The target is a pentapeptide repeat-containing protein from Odoribacteraceae.

Target sequence: MAFYDVLFKECKLTGTDFSSCNLFSSFRFGQCQMRYVNFRKMKMIKTSFTMCDMAGADFANANLQGSFFGQCDLSGAMFHNTDLTAADFSIAYNRVVIPGNNKLKNAVFSRFNIEGLVVHLGIKLKG

Starting binder sequence: SSKPKARLLESDGDRFRYEVEYDGKIFLFELERLPDDPNSYFVAVYLEGSDEPIYIFVTKPSPKSLEKFVEYMARLLSHSAAAQ

Predicted structure:
């Protein structure tokens, strides 16, 4: 199986099921429409997403170590049993909801999007 | 199960056009070798009958396997909403 290095730029990928594809490819995404894309179980180490609409994307059981989410909308994205070690969400647009069943060592957030780590606890936030 | 089947339509050494049939769809791939990076291609993908590409991207496929690359991509892209 050949290894491919693909940059998707300005693509309409809404609902695309990447989980059924070969895991030996390297993808990068810029300015893509990616609502509800399925990335379940994918090995996506150091993958870059920039200016992408990723609302409702499914990352369950994916390996996203060292990945970057620059100016991405991750509203409603699903992170379950996901390896987010050293992943960078510091300039993601919206609240990124990441429940406690994910690996978050060294993951990067800004103070403006940190609340997604705790909203699942049912607490109230003022400010 | 069906397999993607690519056919080279034309080539001039730097530009390649492939037709790929997969899952009842026909994709047209137009690949152009980048002038400053001969291992990289600018790629436009069309569904048959469309005059606008459904995908535009840059890739570094194996130099000896453009046919296999377009077949791989047709399989991947057949699951996208744009390929309906």
């Amino acid at each position: 199986m050949a290894f491919y290095d693909v940059l998707f730029k300005e693509c309409k990928l809404t609902g695309t099921d990447f989980s059924s594809c070969n895991l030996f490819s390297s993808f990068r995404f810029g300015q893509c429409q990616m609502r509800y894309v399925n990335f379940r179980k994918m090995k996506m180490i150091k993958t870059s997403f920039t200016m992408c609409d990723m609302a409702g994307a499914d990352f369950a059981n994916a390996n996203l170590q060292g990945s970057f989410f620059g100016q991405c909308d991750l509203s409603g994205a699903m992170f379950h049993n996901t390896d987010l070690t050293a992943a960078d969400f510091s300039i993601a647009y919206n609240r990124v909801v990441i429940p406690g069943n994910n690996k978050l060592k060294n993951a990067v957030f800004s103070r403006f999007n940190i609340e997604g780590l705790v909203v699942h606890l049912g607490i109230k936030l003022k400010g | 199960s069906s397999k993607p089947k690519a056919r080279l339509l034309e080539s001039d050494g730097d530009r390649f056009r492939y037709e790929v049939e997969y899952d009842g769809k026909i994709f047209l791939f137009e690949l152009e070798r980048l002038p400053d990076d001969p291992n990289s291609y600018f790629v436009a993908v069309y569904l048959e009958g469309s005059d606008e590409p459904i995908y535009i991207f840059v890739t570094k496929p194996s130099p000896k396997s453009l046919e296999k690359f377009v077949e791989y991509m047709a399989r991947l892209l057949s699951h996208s909403a744009a390929a309906q």

All structures and binding outcomes here were computed, not measured.

## Variant 1

The binder swaps K68Y, L76Y and A82Q are worth a look, because together they impaired predicted binding. Two placed tyrosines on the helix, and the third changed a loop. Neither this variant nor the start docked convincingly, so contacts could not explain the decline. The start remained the working design.

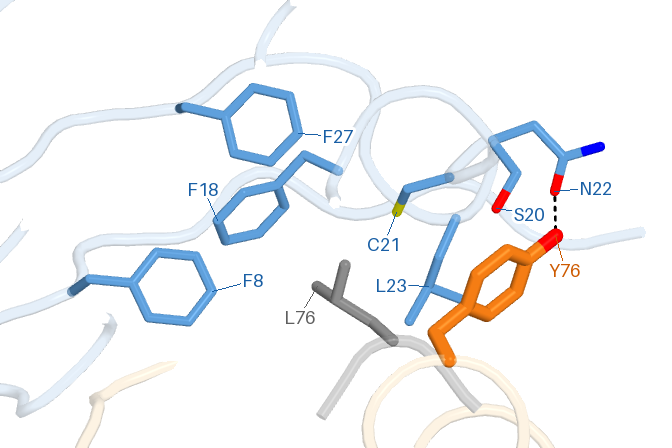
L76Y near the target's F18, C21 and F27, with the old side chain gray, the new one orange and target residues blue. These views use one predicted model apiece and draw its polar contacts as dashes; the discussion ignores those that don't recur across predictions.

## Variant 2

The binder was changed by I56V in strand 5 and L76F and L77V in the helix. What followed for predicted binding was impairment. All three kept their positions hydrophobic, but again there was no reliable complex to interpret, and they were dropped.

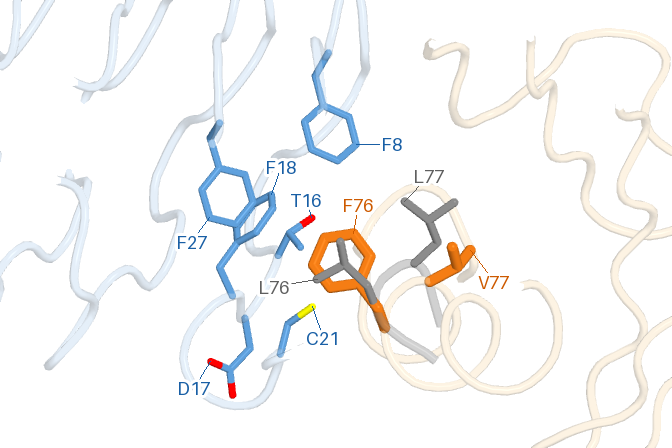
L76F and L77V near the target's F8, F18 and F27.

## Variant 3

The predicted affinity conferred by I56F and H79Y exceeded that of the working design. A credible complex now appeared, with F56 on the strand against the target's V6 and F8, and Y79 on the helix against its D17 and S20. The larger rings may have supplied missing contact surface, though their contributions could not be separated. Both were kept.

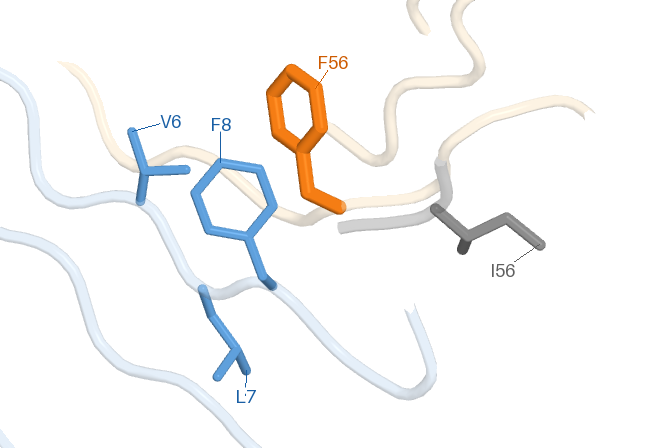
I56F beside the target's V6, L7 and F8.

## Variant 4

The model placed K60R with L76I about level with the working design. On the strand, K60 had made no lasting contact, and arginine only grazed the target's F3. I76 retained leucine's contacts with the target's F18, C21 and F27 and added L23. Such conservative swaps apparently changed little, and neither was kept.

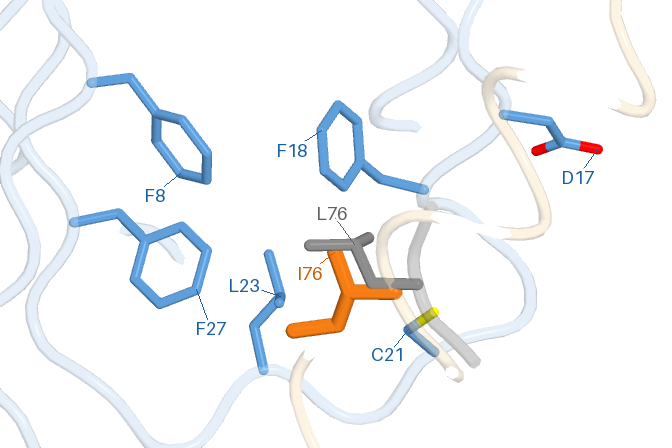
L76I among the target's F18, C21, L23 and F27.

## Variant 5

F56R, F69V and L76I deserve a look, because they weakened predicted binding. F56 had rested on the target's V6 and F8, and F69, in the helix, on its Y4. The variant had no dependable docking arrangement and was discarded. Since L76I had just been tolerated, the likelier causes were a charge on a hydrophobic patch or the loss of the rings.

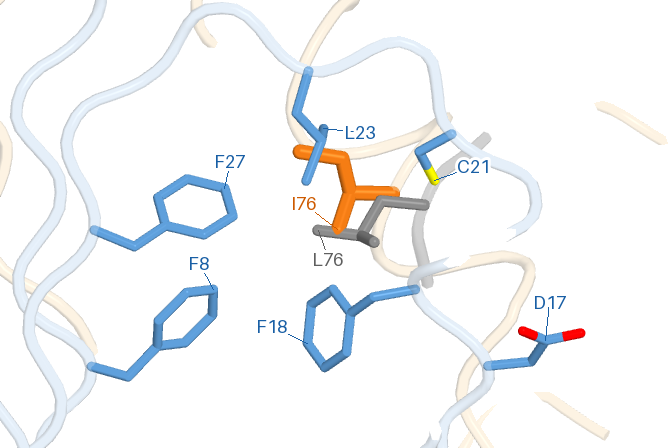
L76I with the target's F18, C21 and F27.

## Variant 6

The binder next received V58E, K68E and Y79S. What followed was a large enhancement of predicted binding, and this became the working design.

V58 had touched the target's V6, whereas E58 formed a salt bridge with its K9 and took over from binder F57 the backbone hydrogen bond to its L7. Binder F56 left the target's V6 and F8 to bond with the backbone of its K9, and binder Y55 reached its C11 and L13. The strand thus seemed to have shifted register.

On the helix, the small S79 gave up the target's S20 but hydrogen-bonded to the backbone of its D17. Position 68 only brushed the target's Y4 before and after. No swap could be credited alone.

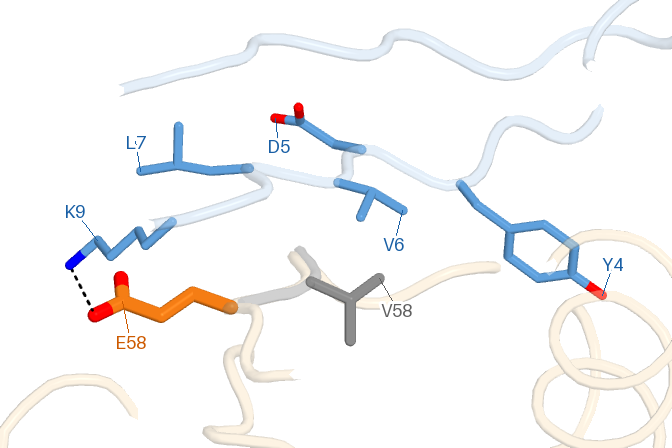
V58E beside the target's V6, L7 and K9.

## Variant 7

The predicted affinity with F57Y and T59A trailed that of the working design, so both strand swaps were dropped. F57 had lain against the target's V6 and F8, but tyrosine merely skimmed its L7 and K9. Alanine lost T59's hydrogen bond to the backbone of the target's D5. Adding a hydroxyl at a greasy site and removing one from a polar site could each have hurt.

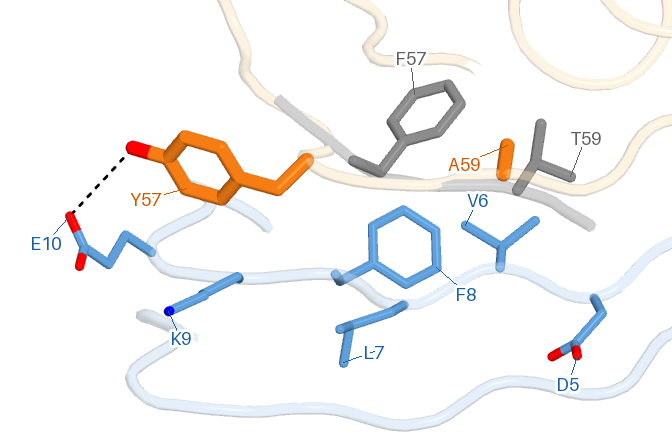
F57Y and T59A along the target's D5 through K9.

## Variant 8

Modelling put F56M, E68Q and S79V far below the working design. No trustworthy complex remained, and the swaps were discarded. Valine lacks the hydroxyl with which S79 could bond to the target's D17, making it a plausible cause. F56 had bonded to the target's K9 through its backbone, and E68 had made little contact, but neither swap could be cleared.

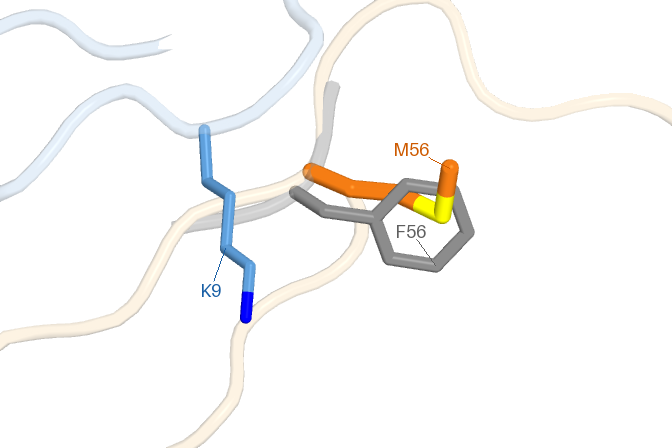
F56M beside the target's K9.

## Variant 9

K60R and L76I merit another look, because on this newer working design they did not appreciably move predicted binding. Either residue at 60 made a backbone hydrogen bond with the target's D5, an interaction that needs no particular side chain. I76 held the target's F18 and C21 but lost T16. The pair was not kept.

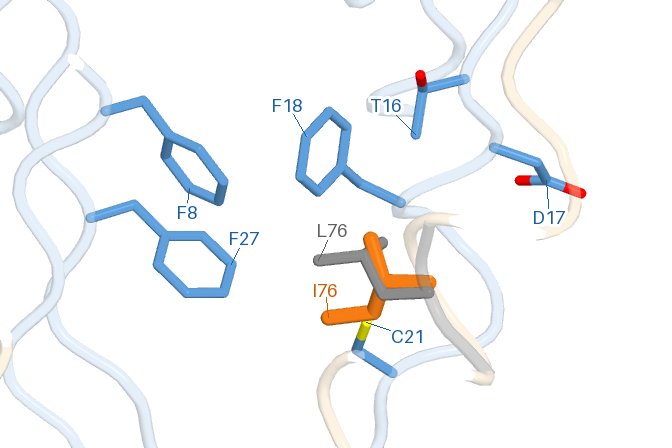
L76I near the target's T16, F18 and C21.

## Variant 10

The binder was altered by F57V, R75Q and L76D. The predicted result was severe impairment, and the variant was set aside with no convincing complex. Valine shrank the side chain covering the target's V6 and F8, while aspartate put a charge where leucine had met its T16, F18 and C21. Both probably mattered more than replacing R75, a helix residue without a stable target contact.

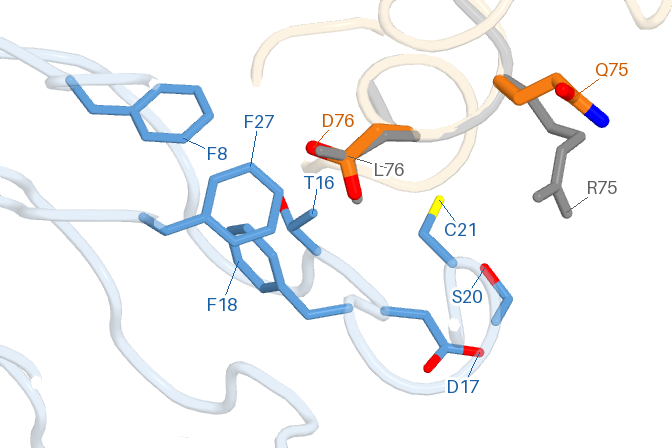
L76D and R75Q near the target's T16, F18 and C21, with the variant laid onto the earlier design's pose.

## Variant 11

The expected affinity with F69L, L77I and S79K fell far short of the working design's. F69 had contacted the target's Y4 and V6, L77 had lightly touched its F8 and L13, and S79 had bonded to its D17. Lysine might seem a natural partner for that aspartate, but serine's bond had been to the backbone. No reliable complex survived, and all three helix swaps were dropped.

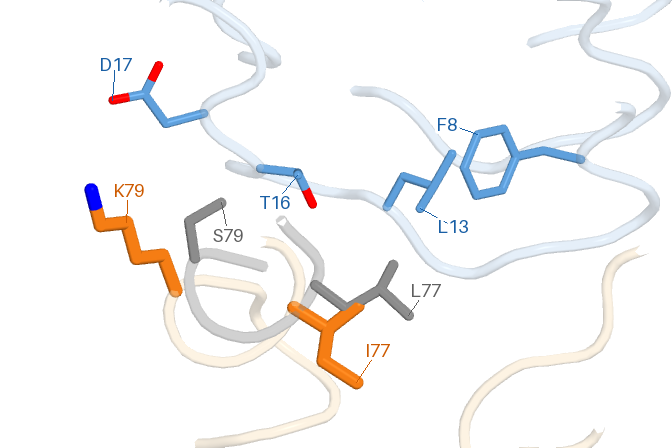
S79K and L77I near the target's F8, L13 and D17.

## Variant 12

The model ranked F57Y, Y72G and A81P far below the working design, and none was kept. Y72, on the helix, had spanned the target's Y4, C21 and F27 and hydrogen-bonded to its S25; glycine scarcely reached its L23. Y57 retained the target's F8 but lost V6. In the loop, proline, which has no amide hydrogen, lost A81's backbone bond to the target's T14 and touched its G15 instead. Any of these losses could have contributed.

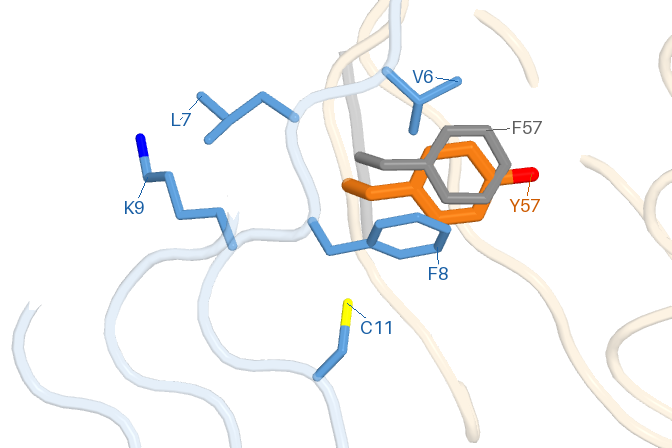
F57Y near the target's V6 and F8.

## Variant 13

L77I and S79L are worth examining, because they sharply impaired predicted binding. The variant could not be docked with confidence and was discarded. Like valine and lysine, leucine removed the serine that bonded to the target's D17, which suggested that this bond mattered. However, L77I was also present in variant 11, and its branching near the backbone may have strained the helix.

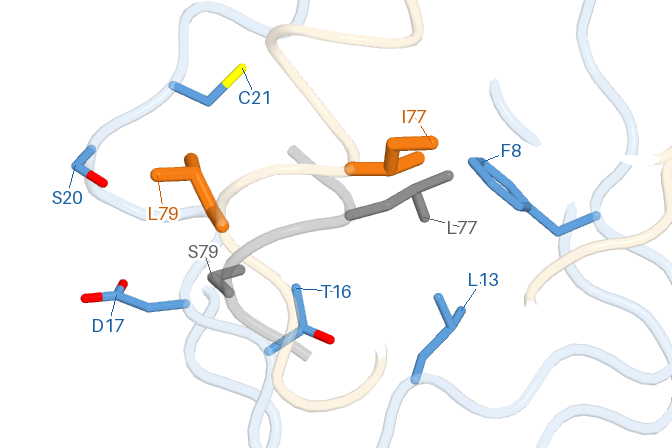
S79L and L77I near the target's L13, T16 and D17.

## Variant 14

The binder was changed by Y55M, P63Q and Y72W. What followed for predicted binding was enhancement, and all three entered the working design.

On the strand, flexible M55 kept the target's C11 and L13 and added F8. In the loop, Q63 reached the target's M1 and F3, where proline had made no lasting contact, and neighbouring S62 gained a backbone bond to that F3. W72 traded tyrosine's hydrogen bond to the target's S25 for broader packing across its Y4, V6, C21, S25 and F27.

Together these gains apparently outweighed losing both the E58 salt bridge and the F56 backbone bond to the target's K9.

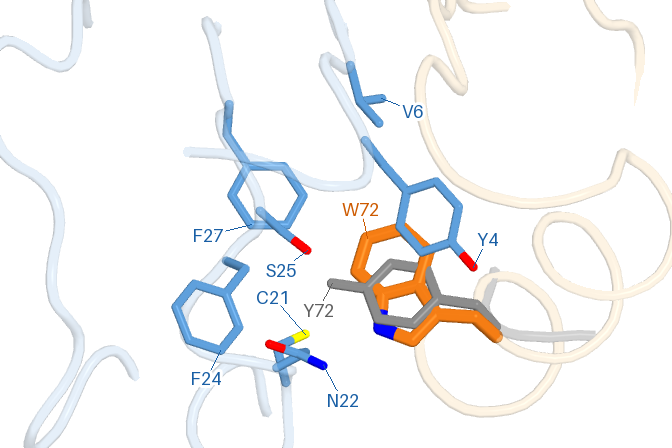
Y72W among the target's Y4, V6, C21, S25 and F27.

## Variant 15

The predicted affinity conferred by P61V and L76I surpassed that of the working design, and both were kept. V61 met the target's Y4 as proline had, I76 held its F18 and C21 but lost T16, and binder T59 gained its V6. These small changes hardly explained the improvement. Valine suits a strand better than proline, and L76I had been neutral alongside K60R, so P61V may have been responsible, though it was never tested alone.

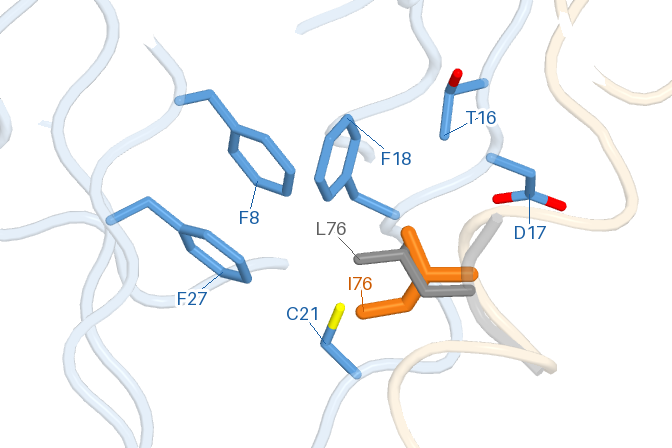
L76I beside the target's T16, F18 and C21.

## Variant 16

Modelling placed E58F with A81G roughly level with the working design, which stayed unchanged. F58 preserved the backbone bond to the target's L7 and added packing there. G81 preserved the backbone bond to its T14 but lost alanine's packing. At this stage, both positions seemed to contribute mainly through their backbones.

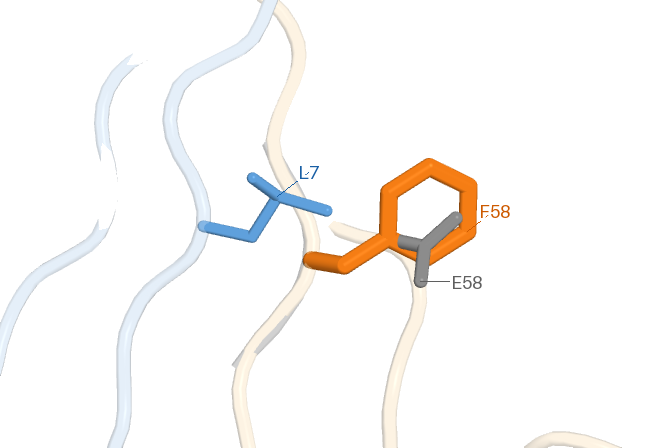
E58F beside the target's L7.

## Variant 17

F57W and W72L are worth a look, because they reduced predicted binding. W57 covered the target's V6 and F8 much as phenylalanine had. L72 kept the target's Y4 and C21 but exchanged V6, S25 and F27 for L23 and F24, while binder T59 and M73 also lost that V6. The smaller side chain at 72 probably let the helix settle less favorably, though F57W could have contributed. Neither was kept.

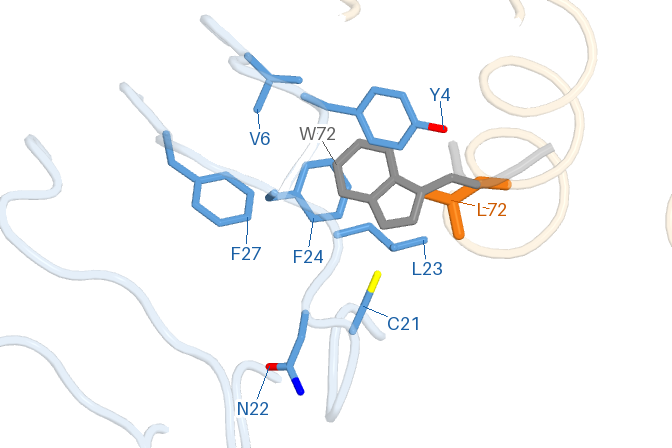
W72L near the target's Y4, V6, C21, F24 and F27.

## Variant 18

The binder was modified by T59W, V61Y and Q63L. The predicted consequence was heavy impairment, and the swaps were dropped. W59 lost threonine's bond to the backbone of the target's D5 and only skimmed that stretch. Y61 left the target's Y4 for its M1. L63 still touched the target's F3 and added M1, but binder S62 lost its backbone bond to that F3. The bulky rings may have disrupted the close pairing of the strands.

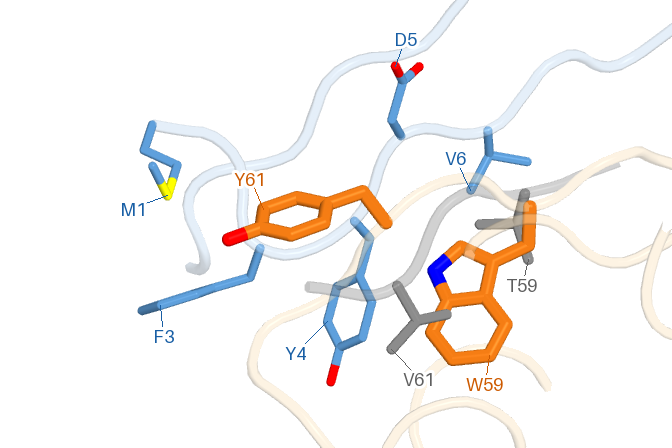
T59W and V61Y along the target's M1, F3, Y4, D5 and V6.

## What the predictions favor

Variant 15 was the best design overall, with a confidently modelled interface and far better predicted binding than the start. It carried Y55M, I56F, V58E, P61V, P63Q, K68E, Y72W, L76I and H79S.

Final binder sequence: SSKPKARLLESDGDRFRYEVEYDGKIFLFELERLPDDPNSYFVAVYLEGSDEPIMFFETKVSQKSLEEFVEWMARILSSSAAAQ

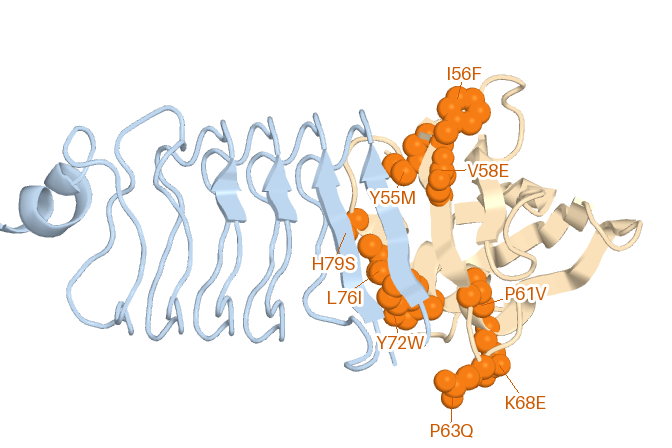
The final complex, with the target pale blue, the binder pale orange and side chains that differ from the start as orange spheres.

The predictions favored a binder strand paired with the target's edge, with backbone bonds from binder 58, 60 and 62 to the target's L7, D5 and F3. Along it, they favored methionine at 55 for the target's F8, C11 and L13, phenylalanine at 57 for its V6 and F8, threonine at 59 for its D5 backbone, and valine at 61 for its Y4.

On the helix, they favored F69 against the target's Y4, a large aromatic at 72 spanning its Y4, V6, C21 and F27, M73 over its V6 and F8, and isoleucine or leucine at 76 against its F18 and C21. Serine at 79 and the backbone of 81 secured the far end at the target's D17 and T14.

Although these swaps were only tested in combination, the predictions argued against charge at 76, smaller side chains at 57, 69 or 72, tyrosine at 57, bulky rings at 59 and 61, proline at 81, and giving up the hydrogen-bonding side chains at 59 and 79.